# Antibody substitutions against a GYD domain protein

Target, a GYD domain-containing protein from Alphaproteobacteria: MAIYCIKIKYTKEAIKGMMEEGIDRADAMRSLSKALGGKLLAFYGMVGQHYHVMAISEVPEYANLSAGIVTAMMANTLEDYKVIPLYESSDITKVSAMYKEVMSSYKRPGKLIS

Starting antibody Fv: VH: QVQLQESGPGLVKPSETLSLTCTVSGFSMSEFDFHWVRQAPGKGLEWLGVINGIGKTYYNTPFTSRLTISVDTSKNQFSLKLSSVTAADTAVYYCARAFFSLFHHWGQGTLVTVSS VL: EIVLTQSPDFQSVTPKEKVTITCRASQSIEENLHWYQQKPDQSPKLLIKDASTLYSGIPSRFSGSGSGTDFTLTINSLEAEDAATYYCQQDSNFEATFGQGTKLEIK

H: and L: mark the antibody's heavy and light chains, and target residues have no prefix. Numbering is sequential along each chain. All structures are computed, and each effect comes from a model's assessment of the interface, not from measurement.

The site is largely helical. H:F99 and H:F100 lie along a stretch from I23 to K34, while H:E31 pairs with R25, L:K49 with D24 and D27, and L:D91 with R30 and K34.

## The light chain's charged contacts

If L:Y55F + L:D91E went into the binder, would the complex be more or less stable?

Prediction: Less stable than with the starting design. L:Y55 has no steady contact, whereas L:D91 forms salt bridges with R30 and K34 and a backbone hydrogen bond to K34. Glutamate keeps the charge but may be too long, although the variant cannot be placed reliably.

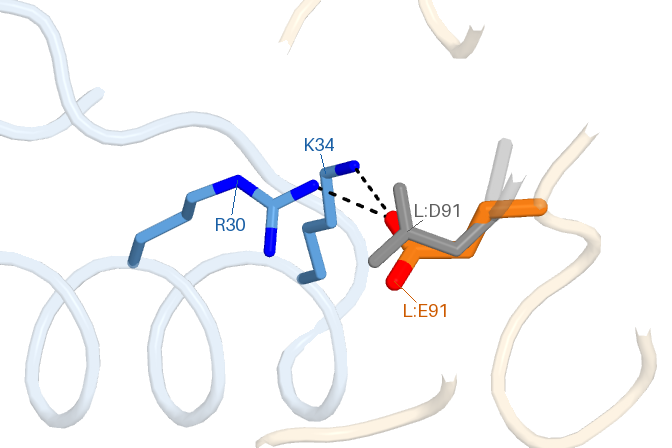
L:D91E beside R30 and K34, with the old side chain gray, the new one orange and target residues blue. Here and below, any dashes link polar atoms that lie close in one sampled model; the text follows the consensus of the predictions, so the two can differ.

Would L:K49F + L:D91E make a stronger or a weaker candidate?

Prediction: Weaker than the start, it seems. The framework residue L:K49 forms salt bridges with D24 and D27, which phenylalanine cannot do. The new contacts are uncertain, and L:D91E may share the blame.

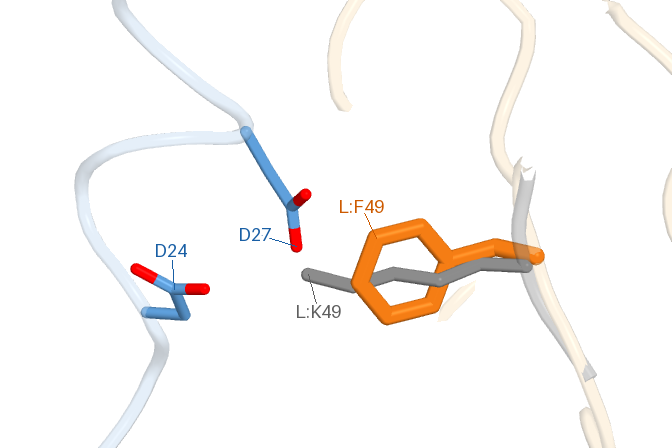
L:K49F near D24 and D27, overlaid on the earlier pose.

How does H:F100Q + L:D91L affect binding strength?

Prediction: It decreases relative to the start. Glutamine removes the ring resting against S31 and K34, and leucine removes a charge facing R30 and K34. Either loss could matter, and no dependable arrangement emerges.

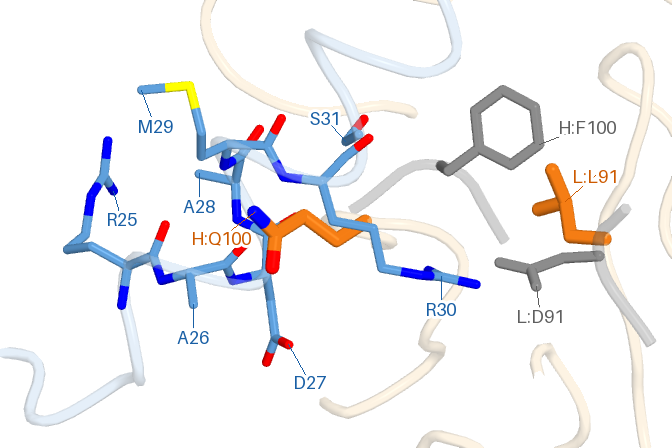
H:F100Q + L:D91L with R25 through S31, overlaid on the earlier pose.

## The aromatic residues of CDR-H3

Is H:T57P + H:F99D deleterious to binding?

Prediction: Yes, compared with the start. H:T57 makes no lasting contact, but H:F99 covers I23, D27 and A28. Aspartate would plausibly lose that packing and repel D27, though its placement is unresolved.

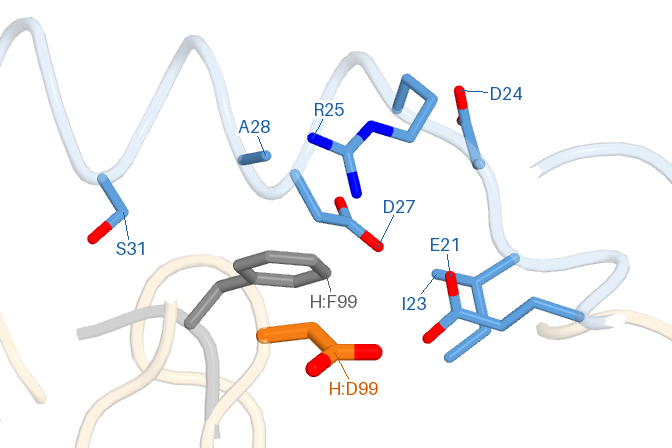
H:F99D near I23, D27 and A28, overlaid on the earlier pose.

What happens to binding with H:F100M + L:S92G?

Prediction: It likely goes down, so the start remains the best design so far. Methionine may fit S31 and K34 less well than a flat ring, and glycine may loosen CDR-L3 where serine grazes K34. The modelled complex is too uncertain to tell.

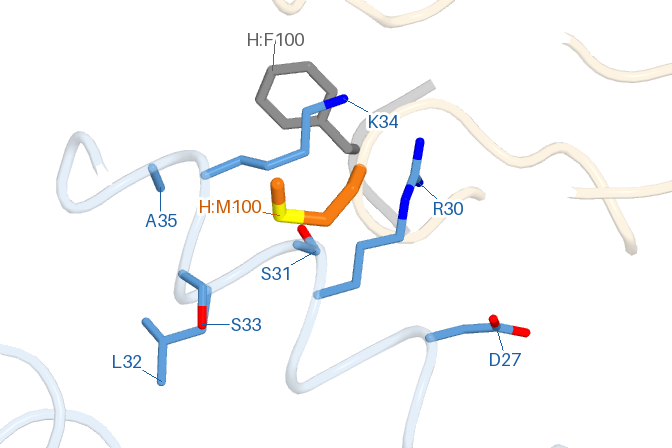
H:F100M near S31 and K34, overlaid on the earlier pose.

## The loops around R30 and K34

Would L:N32D + L:F94Y disrupt binding?

Prediction: No, it enhances binding, and both substitutions carry forward. In CDR-L1, the hydrogen bonds from L:N32 to R30 and K34 become salt bridges. L:S92 gains a backbone hydrogen bond to K34, while L:D50 loses its packing against R30. Neither L:F94 nor L:Y94 holds a steady contact, so the likelier cause is aspartate, which adds a complementary charge with little change in shape.

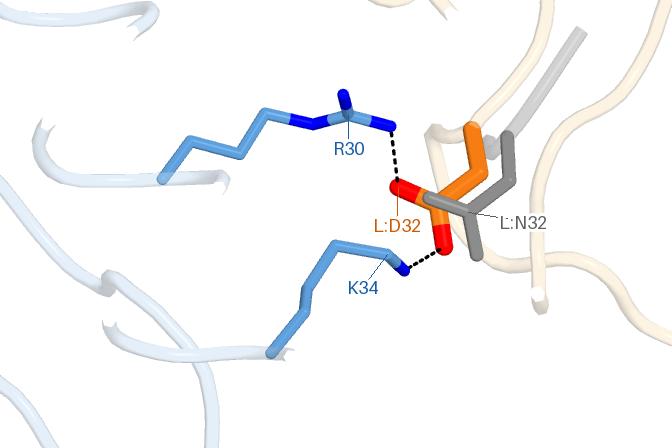
L:N32D beside R30 and K34.

Would H:F32M + L:S92Y make the complex more or less stable?

Prediction: Much less stable than with the best design so far. Beforehand, H:F32 rests on I23 and the L:S92 backbone bonds to K34; afterward, the pose is unreliable. Methionine may cover I23 poorly, or tyrosine may crowd the area around K34.

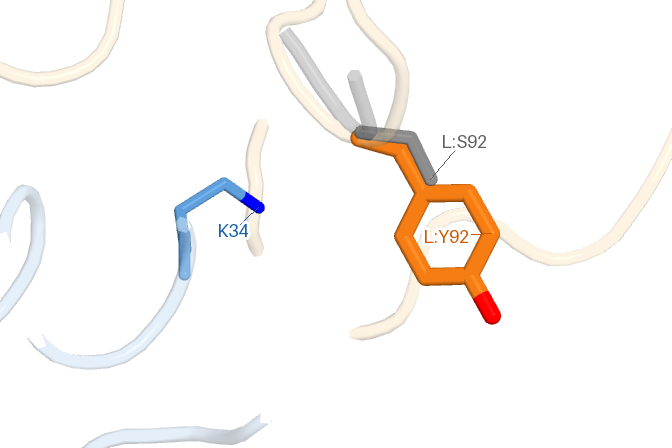
L:S92Y near K34, overlaid on the earlier pose.

## From the central helix toward T71

Would H:G53L + H:F100W make a stronger or a weaker candidate?

Prediction: Much stronger, it seems, and this becomes the best design so far. In CDR-H2, leucine reaches T71, where glycine has no steady contact. Tryptophan keeps the contacts with S31 and K34 and adds A35. Nearby, H:S30 now packs against A75 and hydrogen-bonds to its backbone, and H:E31 meets T77. The broader packing probably helps, but neither substitution is tested alone.

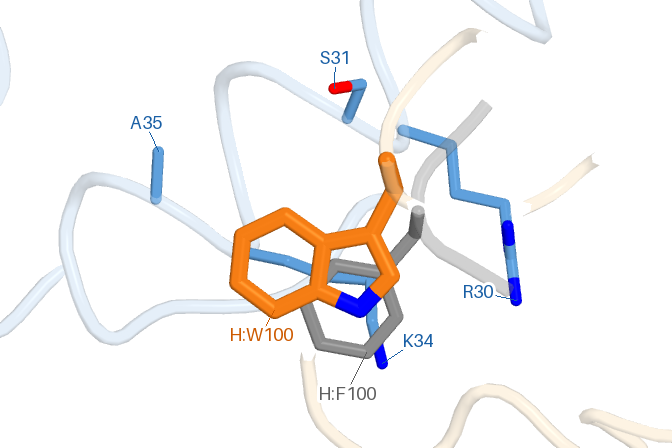
H:F100W among R30, S31, K34 and A35.

What is the impact of L:D91S + L:Y94D on binding strength?

Prediction: It decreases sharply. Serine makes a backbone hydrogen bond to K34 but gives up the salt bridge to R30, and L:D94 loses tyrosine's light touch on A35. The L:D32 bridge to R30 and the L:S92 bond to K34 also disappear. Depriving R30 of acidic partners is a plausible cause.

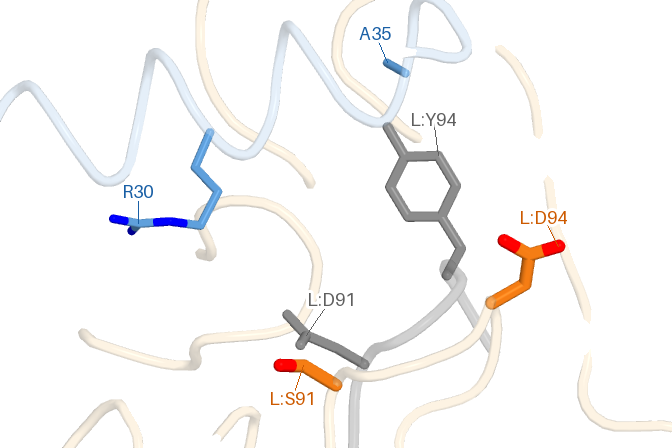
L:D91S + L:Y94D with R30 and A35.

Is H:F99Y + L:H34W deleterious to binding?

Prediction: Yes, strongly. Tyrosine adds a hydroxyl to the ring lying against I23, D27 and A28, and tryptophan enlarges a residue that only brushes R30. Crowding is possible at either place, but there is no trustworthy structure to confirm it.

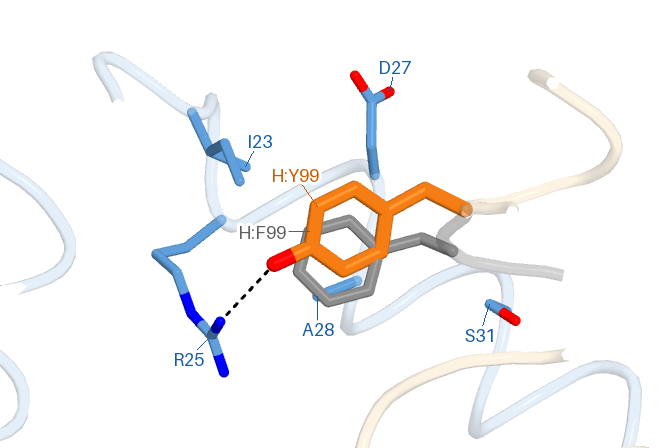
H:F99Y near I23, D27 and A28.

What happens to binding with H:W100F + L:S92L?

Prediction: It likely goes up, and both substitutions are kept. The restored phenylalanine holds S31 and K34 but releases A35, against which L:Y94 now settles. Leucine retains serine's backbone hydrogen bond to K34. Tryptophan thus appears dispensable here, although these contacts do not clearly explain the gain.

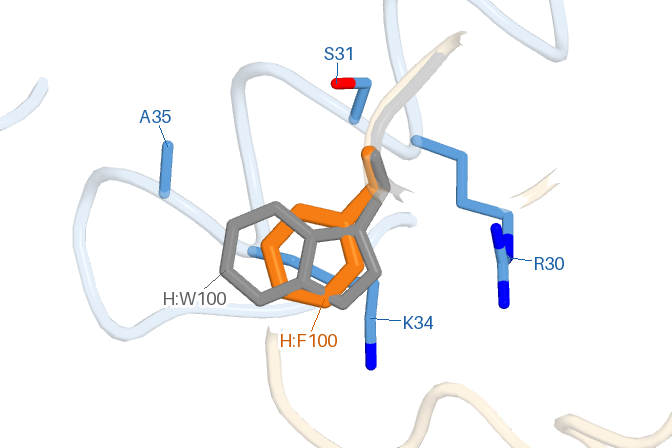
H:W100F among R30, S31, K34 and A35.

Would H:I54L + L:D32E disrupt binding?

Prediction: Yes, it weakens binding. H:I54 skims T71, whereas leucine lies against A35, and L:E32 keeps the salt bridge to K34 but not R30. Also lost are the H:S30 hydrogen bond to A75 and the packing of H:E31 on T77 and H:L53 on T71. Side-chain shape seems to matter even when chemistry is conserved.

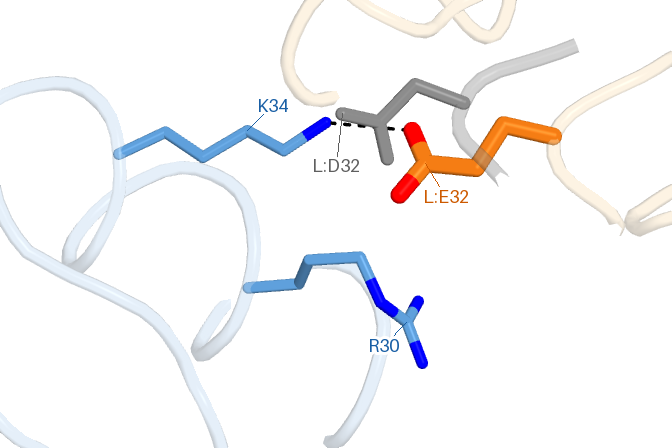
L:D32E beside R30 and K34.

## CDR-H1 and its surroundings

With H:S28L + L:L92F, would the complex be more or less stable?

Prediction: Less stable. Both positions keep their contacts, a glancing one with E13 and a backbone hydrogen bond to K34, respectively. The cost may be indirect: H:L53 gains packing against target residue L32, but H:S30 loses its hydrogen bond to A75, H:E31 leaves T77 and H:F32 leaves I23.

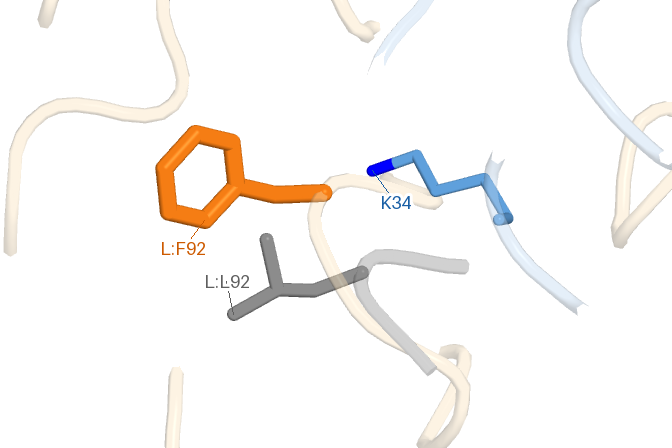
L:L92F beside K34.

Would H:S28A + L:H34R make a stronger or a weaker candidate?

Prediction: Far weaker, it seems. H:S28 only grazes E13, as L:H34 does R30, and the variant has no reliable pose. Arginine might repel R30 or compete for its acidic partners, but the contacts cannot establish this.

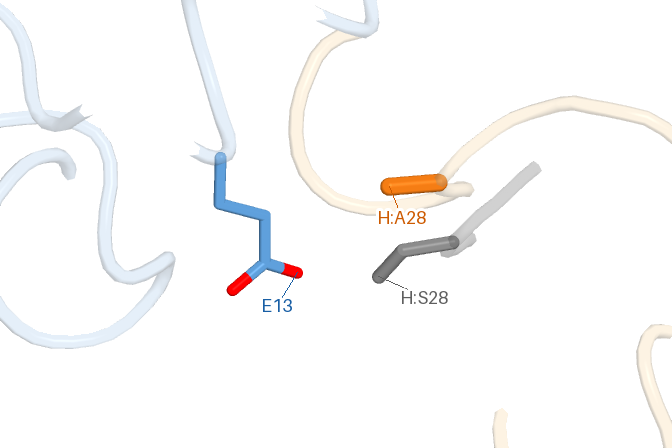
H:S28A beside E13.

How does H:E31F + H:L53Y affect binding strength?

Prediction: It decreases greatly. Phenylalanine trades glutamate's R25 salt bridge and T77 contact for packing against T71 and A75. Tyrosine meets A35 instead of T71, and H:S30 loses its hold on A75. The new aromatic contacts apparently fail to make up for those lost.

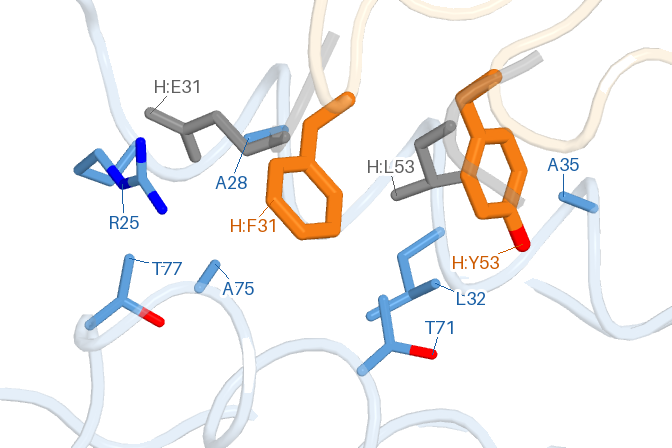
H:E31F + H:L53Y with R25, A35, T71, A75 and T77.

Is H:E31D + H:L53I deleterious to binding?

Prediction: Yes, markedly. Aspartate still pairs with R25 but no longer reaches T77. Isoleucine only skims T71 and target residue L32, and the H:S30 hydrogen bond to A75 is lost. A shorter acid and an earlier branch in the side chain may fit this surface poorly.

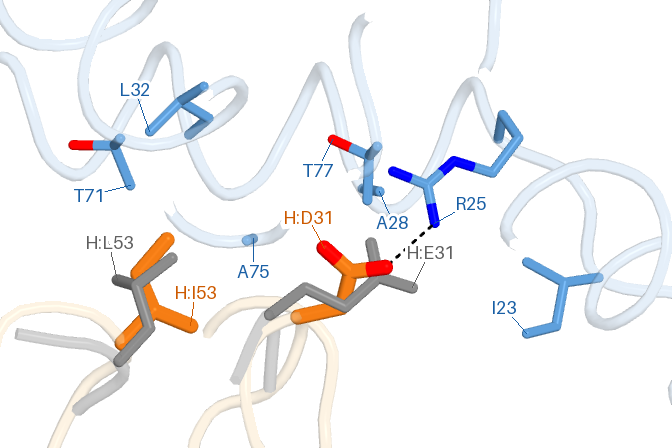
H:E31D + H:L53I with R25, T71, A75 and T77.

## What this target wants from a binder

The best design overall: VH: QVQLQESGPGLVKPSETLSLTCTVSGFSMSEFDFHWVRQAPGKGLEWLGVINLIGKTYYNTPFTSRLTISVDTSKNQFSLKLSSVTAADTAVYYCARAFFSLFHHWGQGTLVTVSS VL: EIVLTQSPDFQSVTPKEKVTITCRASQSIEEDLHWYQQKPDQSPKLLIKDASTLYSGIPSRFSGSGSGTDFTLTINSLEAEDAATYYCQQDLNYEATFGQGTKLEIK

It carries H:G53L + L:N32D + L:S92L + L:F94Y and is predicted to bind far better than the start.

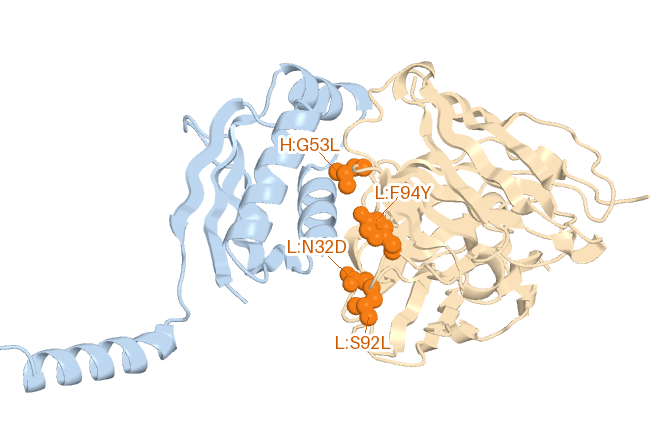
The final complex, with the target pale blue, the binder pale orange and side chains that differ from the start as orange spheres.

The predictions favor aspartates at L:32 and L:91 facing R30 and K34, lysine at L:49 opposite D24 and D27, and aromatic packing from H:F99 and H:F100, with tryptophan also accommodated at H:100. Toward T71, A75 and T77, they favor leucine at H:53, a hydrogen-bonding serine at H:30, and a glutamate at H:31 that reaches both R25 and T77.

They disfavor removing or resizing those acids, making H:99 polar, enlarging L:H34, or placing an aromatic ring at L:92, where leucine fits. Because every variant changes two residues together, each single-position preference remains an inference.